# Reshaping a nanobody interface against an MJ1316 domain protein

The starting design is a nanobody whose three binding loops, CDR1 to CDR3, sit against loops and strands of the MJ1316 RNA cyclic group end recognition domain-containing protein from the TACK group. Nothing here is measured: every structure and every change in binding is a computed prediction.

Target sequence: MKKAKVGSLVKNNTIAGILNKIKWSGEDLRSYAIVVVDRVSPTGIKEIPLSNNIAIKKDRLVVNEKVVIPIHRVVAVKKDGEVIWSRKTV

Starting design: EVQLQESGGGLVQAGGSLRLSCAASGSLFGFLNMGWYRQAPGKQREVVAVIYSYGDTKYVDSVKGRFTISRDNAKNTVYLQMNSLKPEDTAVYYCNVDGSSRSGLAEWGKGTLVTVSS

Folding the sequences together gives this model.
């Protein structure tokens, strides 16, 4: 089980760890998505399912070997449509 | 999904002021672009103002200089300060996430009625 043990999953400096734990958990990645800031989107955010090919680096994600997303732009992780981790604002 | 509730409408004389509030739910509010919209009887809903998550704002020309959109991310709230109100500003006012009708992030609320008398 990759869920946080004390309180919620912790701050953005552990997001690479959280995502790697999910990927190695054996759970169905189709049930997970990340939410990133996206200034092109009218809403300001974009969801990216973890079923995509996502390479997790220390400081960035590479989606489908093509799109690079700085890891600090990840603002939430969802499971089955529910936010299980989110970055704090102001 | 984001839940939205508008308040602050009422009856006001032309030249008066009102401040509308929009209470929003959810942990993602601070990252969302938010807007105020209005619908007069028999007309289509139109955008009034947008505030982006990064702070920039845009207004329809008819309200520039009179209306100010703002947000308080700690309170999950968007505001519309309406000054120098005119009878043509009479409408039901709604808040929503910008682009939400396509994304399904939020349903429209009931809105708040603003009536400006001459």
């Amino acid at each position: 089980m990759k869920k946080a043990k004390v309180g919620s999953l912790v701050k953005n400096n552990t997001i690479a760890g959280i995502l790697n734990k999910i990927k190695w958990s054996g759970e169905d990645l189709r049930s997970y998505a990340i939410v990133v800031v996206d200034r092109v989107s009218p809403t300001g955010i974009k969801e990216i399912p973890l079923s995509n090919n996502i390479a997790i680096k220390k400081d960035r994600l590479v989606v489908n070997e093509k799109v690079v997303i700085p890891i600090h732009r990840v603002v939430a992780v969802k499971k089955d449509g529910e936010v299980i981790w989110s970055r704090k604002t102001v | 999904e984001v839940q939205l509730q508008e308040s602050g409408g009422g009856l006001v004389q032309a030249g008066g002021s009102l401040r509308l509030s929009c209470a929003a739910s959810g942990s993602l509010f601070g990252f969302l672009n938010m807007g105020w919209y209005r619908q007069a009887p028999g007309k289509q809903r139109e955008v009034v103002a947008v505030i982006y998550s990064y702070g920039d704002t845009k207004y329809v020309d008819s309200v520039k200089g009179r209306f100010t959109i703002s947000r308080d991310n700690a309170k999950n709230t968007v505001y519309l300060q309406m000054n120098s109100l005119k009878p043509e500003d009479t409408a039901v006012y709604y808040c929503n996430v910008d682009g939400s009708s396509r994304s399904g992030l939020a349903e429209w609320g009931k809105g708040t009625l603003v009536t400006v008398s001459s």

Numbering runs sequentially along each chain, not by an antibody scheme, and residues belong to the binder unless marked as the target's.

In CDR1, F31 rests against target V75, R87 and T89, and L32 against target I45. N33 hydrogen bonds to the backbone of target P42 and pairs its own backbone with that of target T43. In CDR2, Y54 lies against target R39. In CDR3, D98 touches target P42, while V97 and L105 meet target T43.

Each candidate is compared with the reference, the best design so far, which is initially the starting design.

## Candidate 1: N33Y+V97N

N33 hydrogen bonds to target P42 and T43, and V97 touches the latter. After these swaps, the binder is predicted to bind much more loosely. No reliable pose emerges. Tyrosine may be a poor substitute for the compact amide, and asparagine may weaken a nonpolar contact.

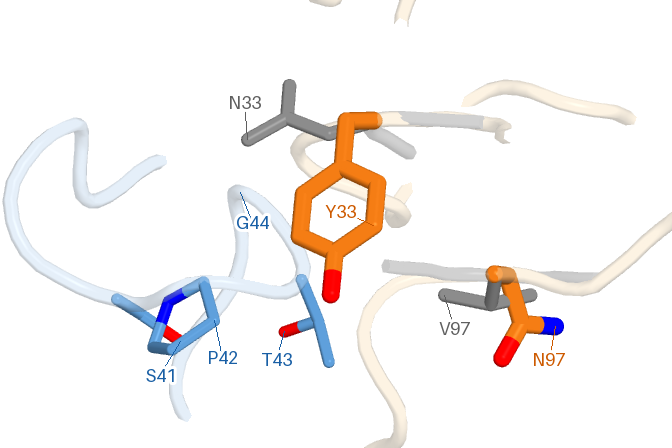
N33Y+V97N laid onto the reference pose near target S41 to G44, with old side chains gray, new ones orange and target residues blue. In every panel, a dashed line is a polar contact in that particular model; some don't hold up in repeat predictions, and the text doesn't count them.

## Candidate 2: F31M+Y54R

F31 contacts target V75, R87 and T89, and Y54 contacts target R39. The prediction for this pair is strongly unfavorable. The binder cannot be placed with confidence. Two aromatic rings are gone, and the new arginine may repel target R39.

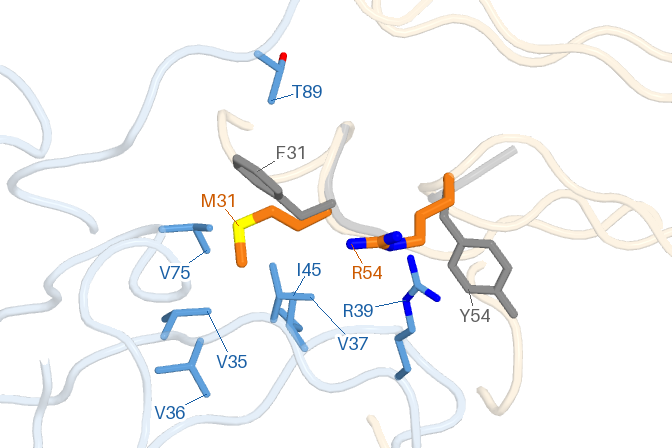
F31M+Y54R laid onto the reference pose, near target V37, R39, I45, V75 and T89.

## Candidate 3: L32I+D98N

L32 lies against target I45, and D98 against target P42. The modelled interface is more stable after the swaps, and this candidate becomes the reference. I32 keeps the hydrophobic contact, while N98 adds a hydrogen bond to the backbone of target P42. An amide can donate where a carboxylate cannot, which may explain the gain, although I32 could contribute.

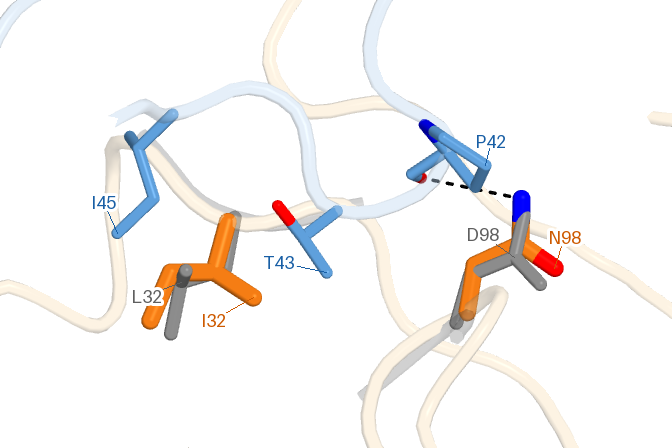
L32I+D98N beside target P42, T43 and I45.

## Candidate 4: G30R+L105Q

G30 only grazes target T89, while L105 now touches target T43 and I45. Binding is expected to be far weaker after the swaps. There is no dependable pose. Arginine may be too large for its site, or polar glutamine may serve poorly beside target I45.

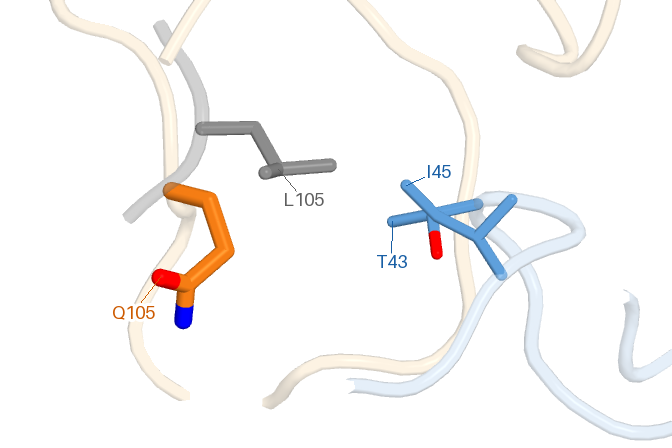
L105Q laid onto the reference pose beside target T43 and I45.

## Candidate 5: Y54D+N98I

Y54 leans on target R39, and N98 hydrogen bonds to target P42. The computed effect is strongly unfavorable. D54 forms a salt bridge with target R39, and I98 still touches target P42 but loses the hydrogen bond. The new charge pair apparently cannot make up for giving up both ring and amide.

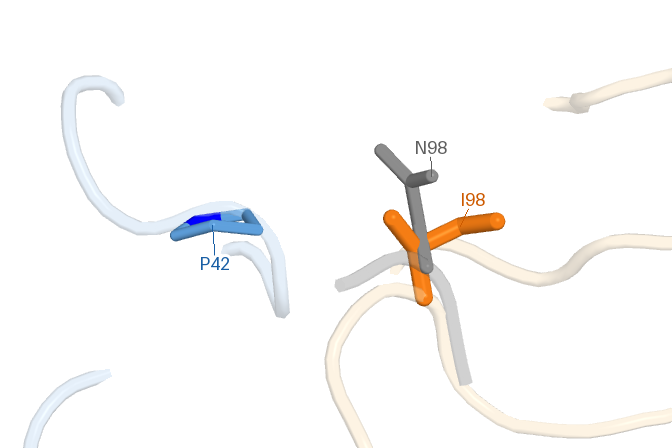
N98I beside target P42.

## Candidate 6: F31N+Y54D

The ring of F31 meets target V75, R87 and T89, and Y54 meets target R39. The predicted interface is much less stable. With the pose uncertain, one can only infer that two short polar side chains cover this surface less well than two rings.

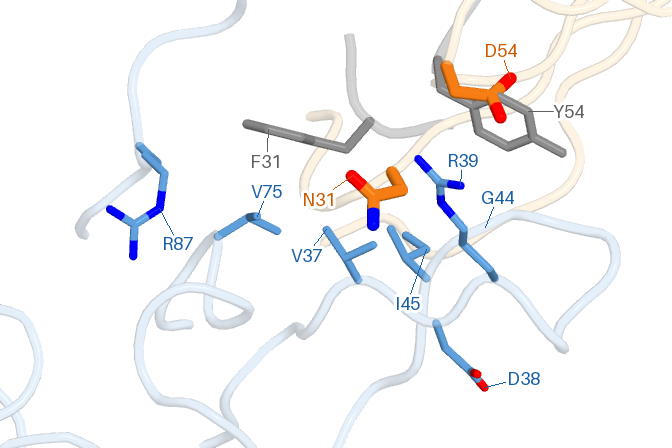
F31N+Y54D laid onto the reference pose, near target V37, R39, I45, V75 and R87.

## Candidate 7: N33S+N98L

Both asparagines hydrogen bond to the backbone of target P42. After the swaps, the binder is predicted to hold far more loosely. It finds no convincing placement. Serine may be too short to make the same bond, and a leucine side chain cannot make one at all.

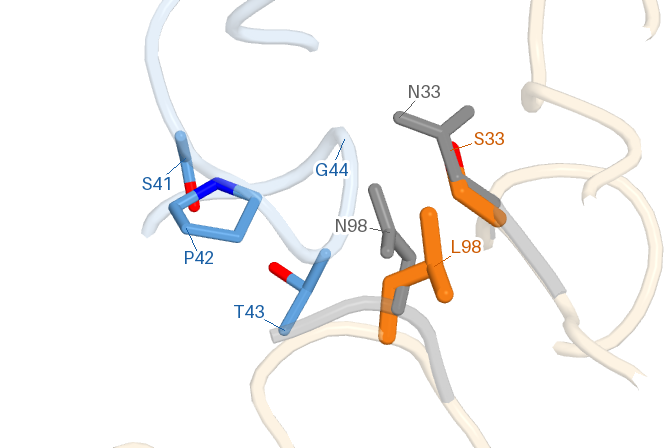
N33S+N98L along target S41, P42, T43 and G44.

## Candidate 8: S27P+N98P

S27 brushes target V83 and S86, and N98 touches and hydrogen bonds to target P42. The prediction is favorable, and both prolines join I32 in the reference.

P27 settles against target V83. P98 loses the side-chain hydrogen bond but stays against target P42 and gains a backbone-to-backbone bond with target T43, while L105 leaves target I45. Proline offers nonpolar surface and restricts the backbone, so either swap may hold its loop in a suitable shape.

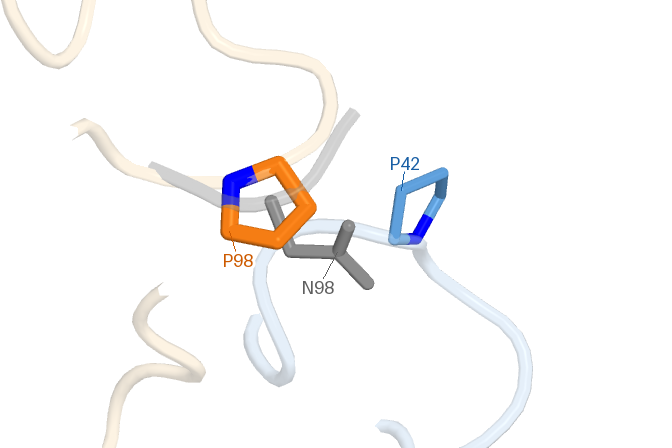
N98P beside target P42.

## Candidate 9: F31N+G99L

F31 sits against target V75, R87 and T89, while G99 skims target P42 and T43. The computed interface is far less stable. No trustworthy pose results. Asparagine probably cannot supply the ring's packing, and leucine may crowd CDR3.

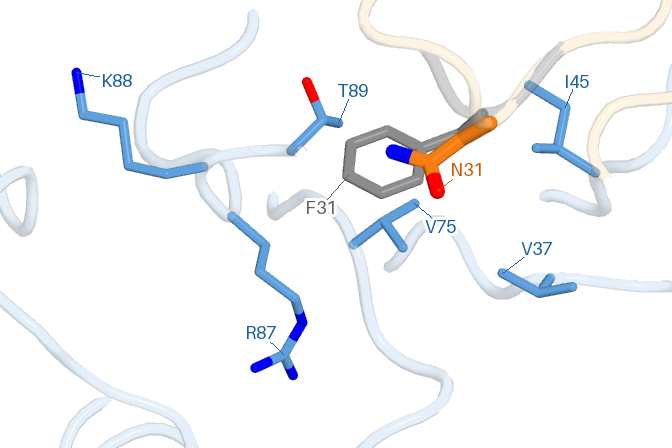
F31N among target V37, I45, V75, R87 and T89.

## Candidate 10: P27A+G30N

P27 rests on target V83, and G30 hardly reaches target T89. Predicted binding is much looser after the swaps. The binder's position is unresolved. Proline's rigidity and glycine's backbone freedom are both removed, and either change might reshape CDR1.

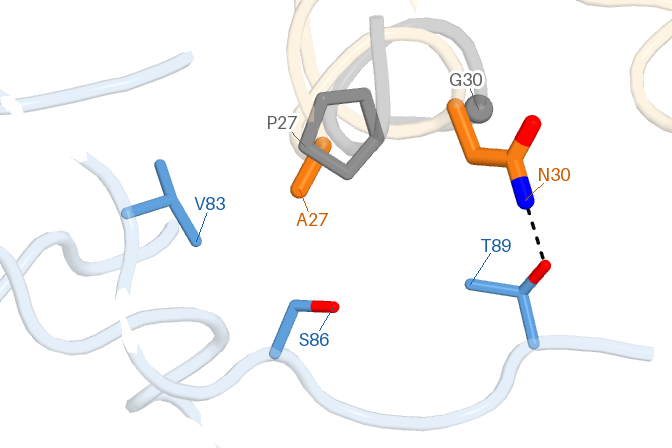
P27A+G30N near target V83, S86 and T89.

## Candidate 11: G30P+S103A

G30 has marginal contact with target T89, as S103 does with target T43. The pair has essentially no predicted effect, so the reference stays. P30 makes fuller contact with target T89, while A103 remains peripheral. The added contact may be worth little, or the swaps may offset each other.

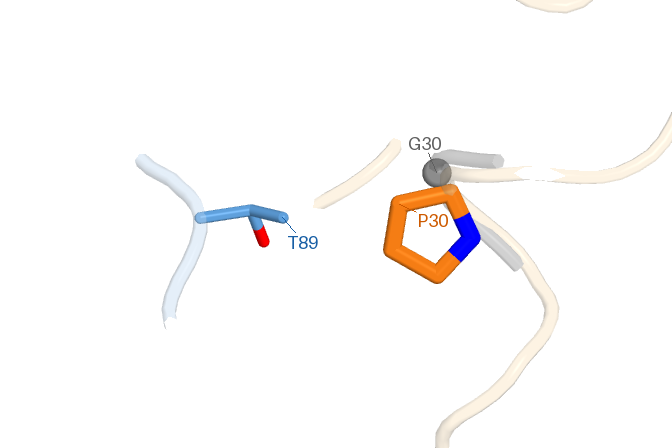
G30P beside target T89.

## Candidate 12: P27S+P98G

P27 meets target V83, while P98 meets target P42 and bonds to the backbone of target T43. The modelled interface is much less stable. Both new residues barely reach the target and that bond disappears, although L28 picks up target V35. This supports a role for the prolines without separating them.

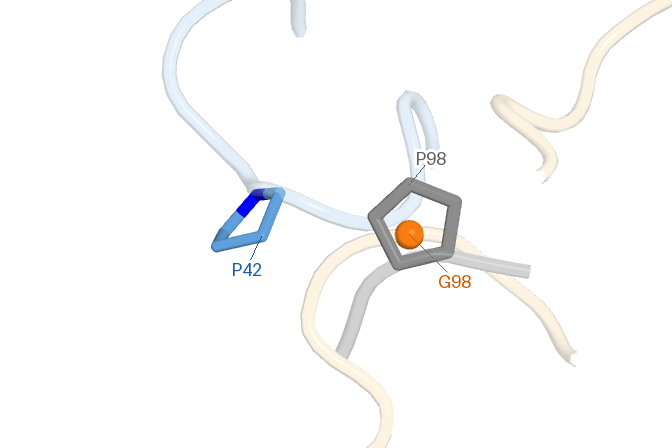
P98G beside target P42.

## Candidate 13: G30N+G99K

G30 grazes target T89, and G99 grazes target P42 and T43. After the swaps, the binder is expected to bind far less tightly. N30 and K99 make only faint contact, with target T89 and P42 respectively, so the contacts do not explain the loss.

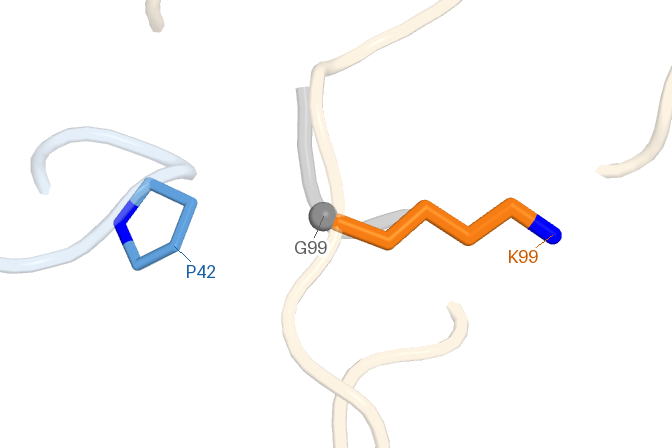
G99K beside target P42.

## Candidate 14: F31H+N33F

F31 covers target V75, R87 and T89, and N33 bonds to target P42 and T43. The predicted effect is strongly unfavorable. No clear pose is found. Histidine may be too polar for position 31, and phenylalanine brings bulk to position 33 with no side-chain donor.

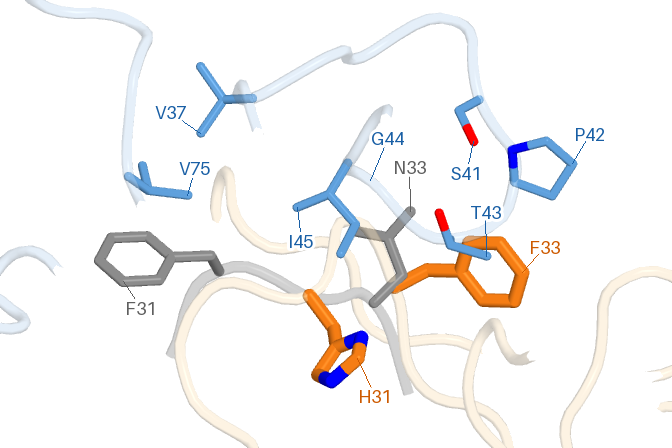
F31H+N33F near target V37, S41 to I45, and V75.

## Candidate 15: N33H+Y54L

N33 holds the backbone of target P42 and T43, and Y54 flanks target R39. The interface is predicted to be far less stable. H33 keeps the backbone bond to target T43 and touches target G44, but bonds to the backbone of target R39 instead of P42. L54 still meets target R39, while P98 loses target P42. The larger histidine may disturb how this target loop sits, though L54 could share the cost.

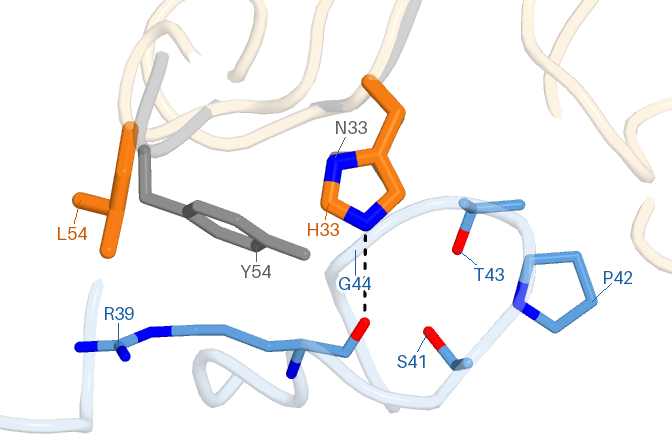
N33H+Y54L with target R39 and S41 to G44.

## Candidate 16: G30P+S53Y

G30 just reaches target T89, and S53 has no consistent target contact. The computed effect is favorable, and both swaps enter the reference. P30 rests on target T89, and Y53 spreads across target V37, R39 and G44. Since G30P brought no net gain alongside S103A, the new aromatic surface is the likelier cause, but S53Y is not tested alone.

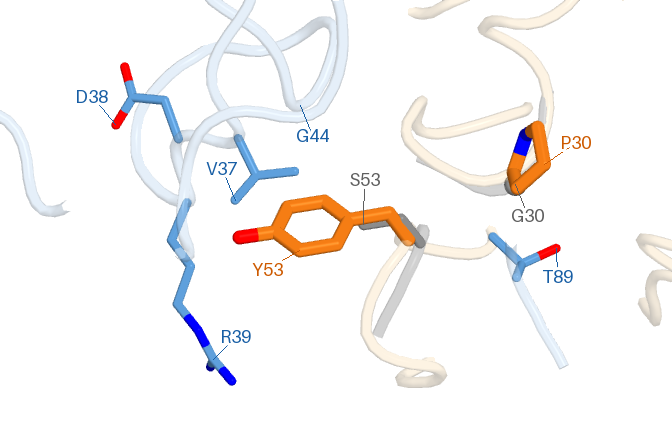
G30P+S53Y with target V37, D38, R39, G44 and T89.

## Candidate 17: F31Y+Y54L

F31 contacts target V75, R87 and T89, and Y54 shares target R39 with Y53. Modelled binding is much weaker after the swaps. Y31 touches target V37, V75 and T89 and hydrogen bonds to the backbone of target R87. However, L54 makes no steady contact, and Y53 loses target R39 and G44. Those losses may outweigh the new bond.

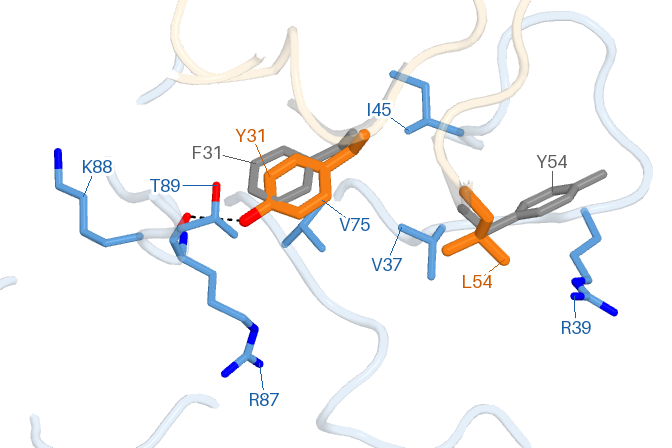
F31Y+Y54L among target V37, R39, V75, R87 and T89.

## Candidate 18: Y54L+G99S

Y54 lies along target R39, and G99 brushes target P42 and T43. The pair is computed to be strongly unfavorable. L54 scarcely reaches target R39, S99 only grazes target P42, and Y53 again loses target R39 and G44. That repeated loss with Y54L suggests that Y54 helps position its neighbor.

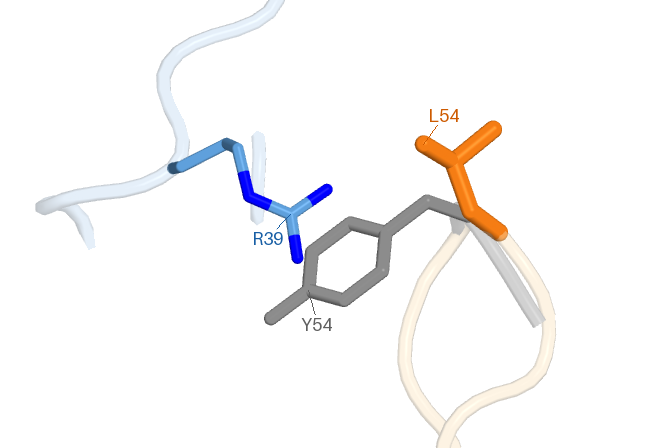
Y54L beside target R39.

## Candidate 19: P30A+F31I

Both old residues touch target T89, and F31 also meets target V75 and R87. The predicted interface is far less stable. No reliable pose remains. Branched isoleucine may not fit where a flat ring does, and alanine may loosen CDR1.

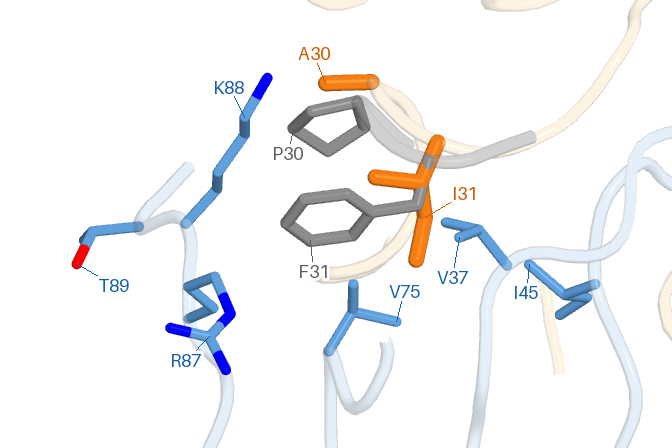
P30A+F31I among target V37, I45, V75, R87 and T89.

## The resulting design and what the target wants

Candidate 16 is the best design overall. It carries S27P+G30P+L32I+S53Y+D98P, has a confidently modelled interface, and is predicted to bind far better than the start.

Final design: EVQLQESGGGLVQAGGSLRLSCAASGPLFPFINMGWYRQAPGKQREVVAVIYYYGDTKYVDSVKGRFTISRDNAKNTVYLQMNSLKPEDTAVYYCNVPGSSRSGLAEWGKGTLVTVSS

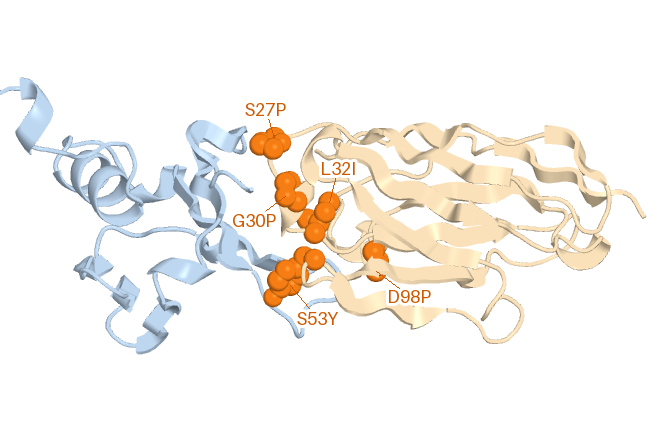
The final complex, with the target pale blue, the binder pale orange and side chains that differ from the start as orange spheres.

Because all swaps come in pairs, preferences at single positions are inferences. At target P42 and T43, the predictions favor compact residues that hydrogen bond to the backbone: asparagine at binder position 33 and proline at 98, with nonpolar V97 and L105 alongside. Asparagine also appears serviceable at 98, whereas candidates with isoleucine, leucine or glycine there fare far worse.

Around that loop, the predictions favor aromatic rings. F31 covers target V75, R87 and T89, Y53 spans target V37, R39 and G44, and Y54 also lies against target R39, whose long side chain and flat charged end suit a ring. Smaller nonpolar residues complete the interface, with I32 on target I45, P27 and L28 on target V83, and P30 on target T89.

The predictions argue against replacing F31, N33, Y54 or G99, since every candidate that does so falls far behind, as do those with arginine or asparagine at position 30. They also disfavor gaining a salt bridge or hydrogen bond at the expense of the aromatic packing around target R39.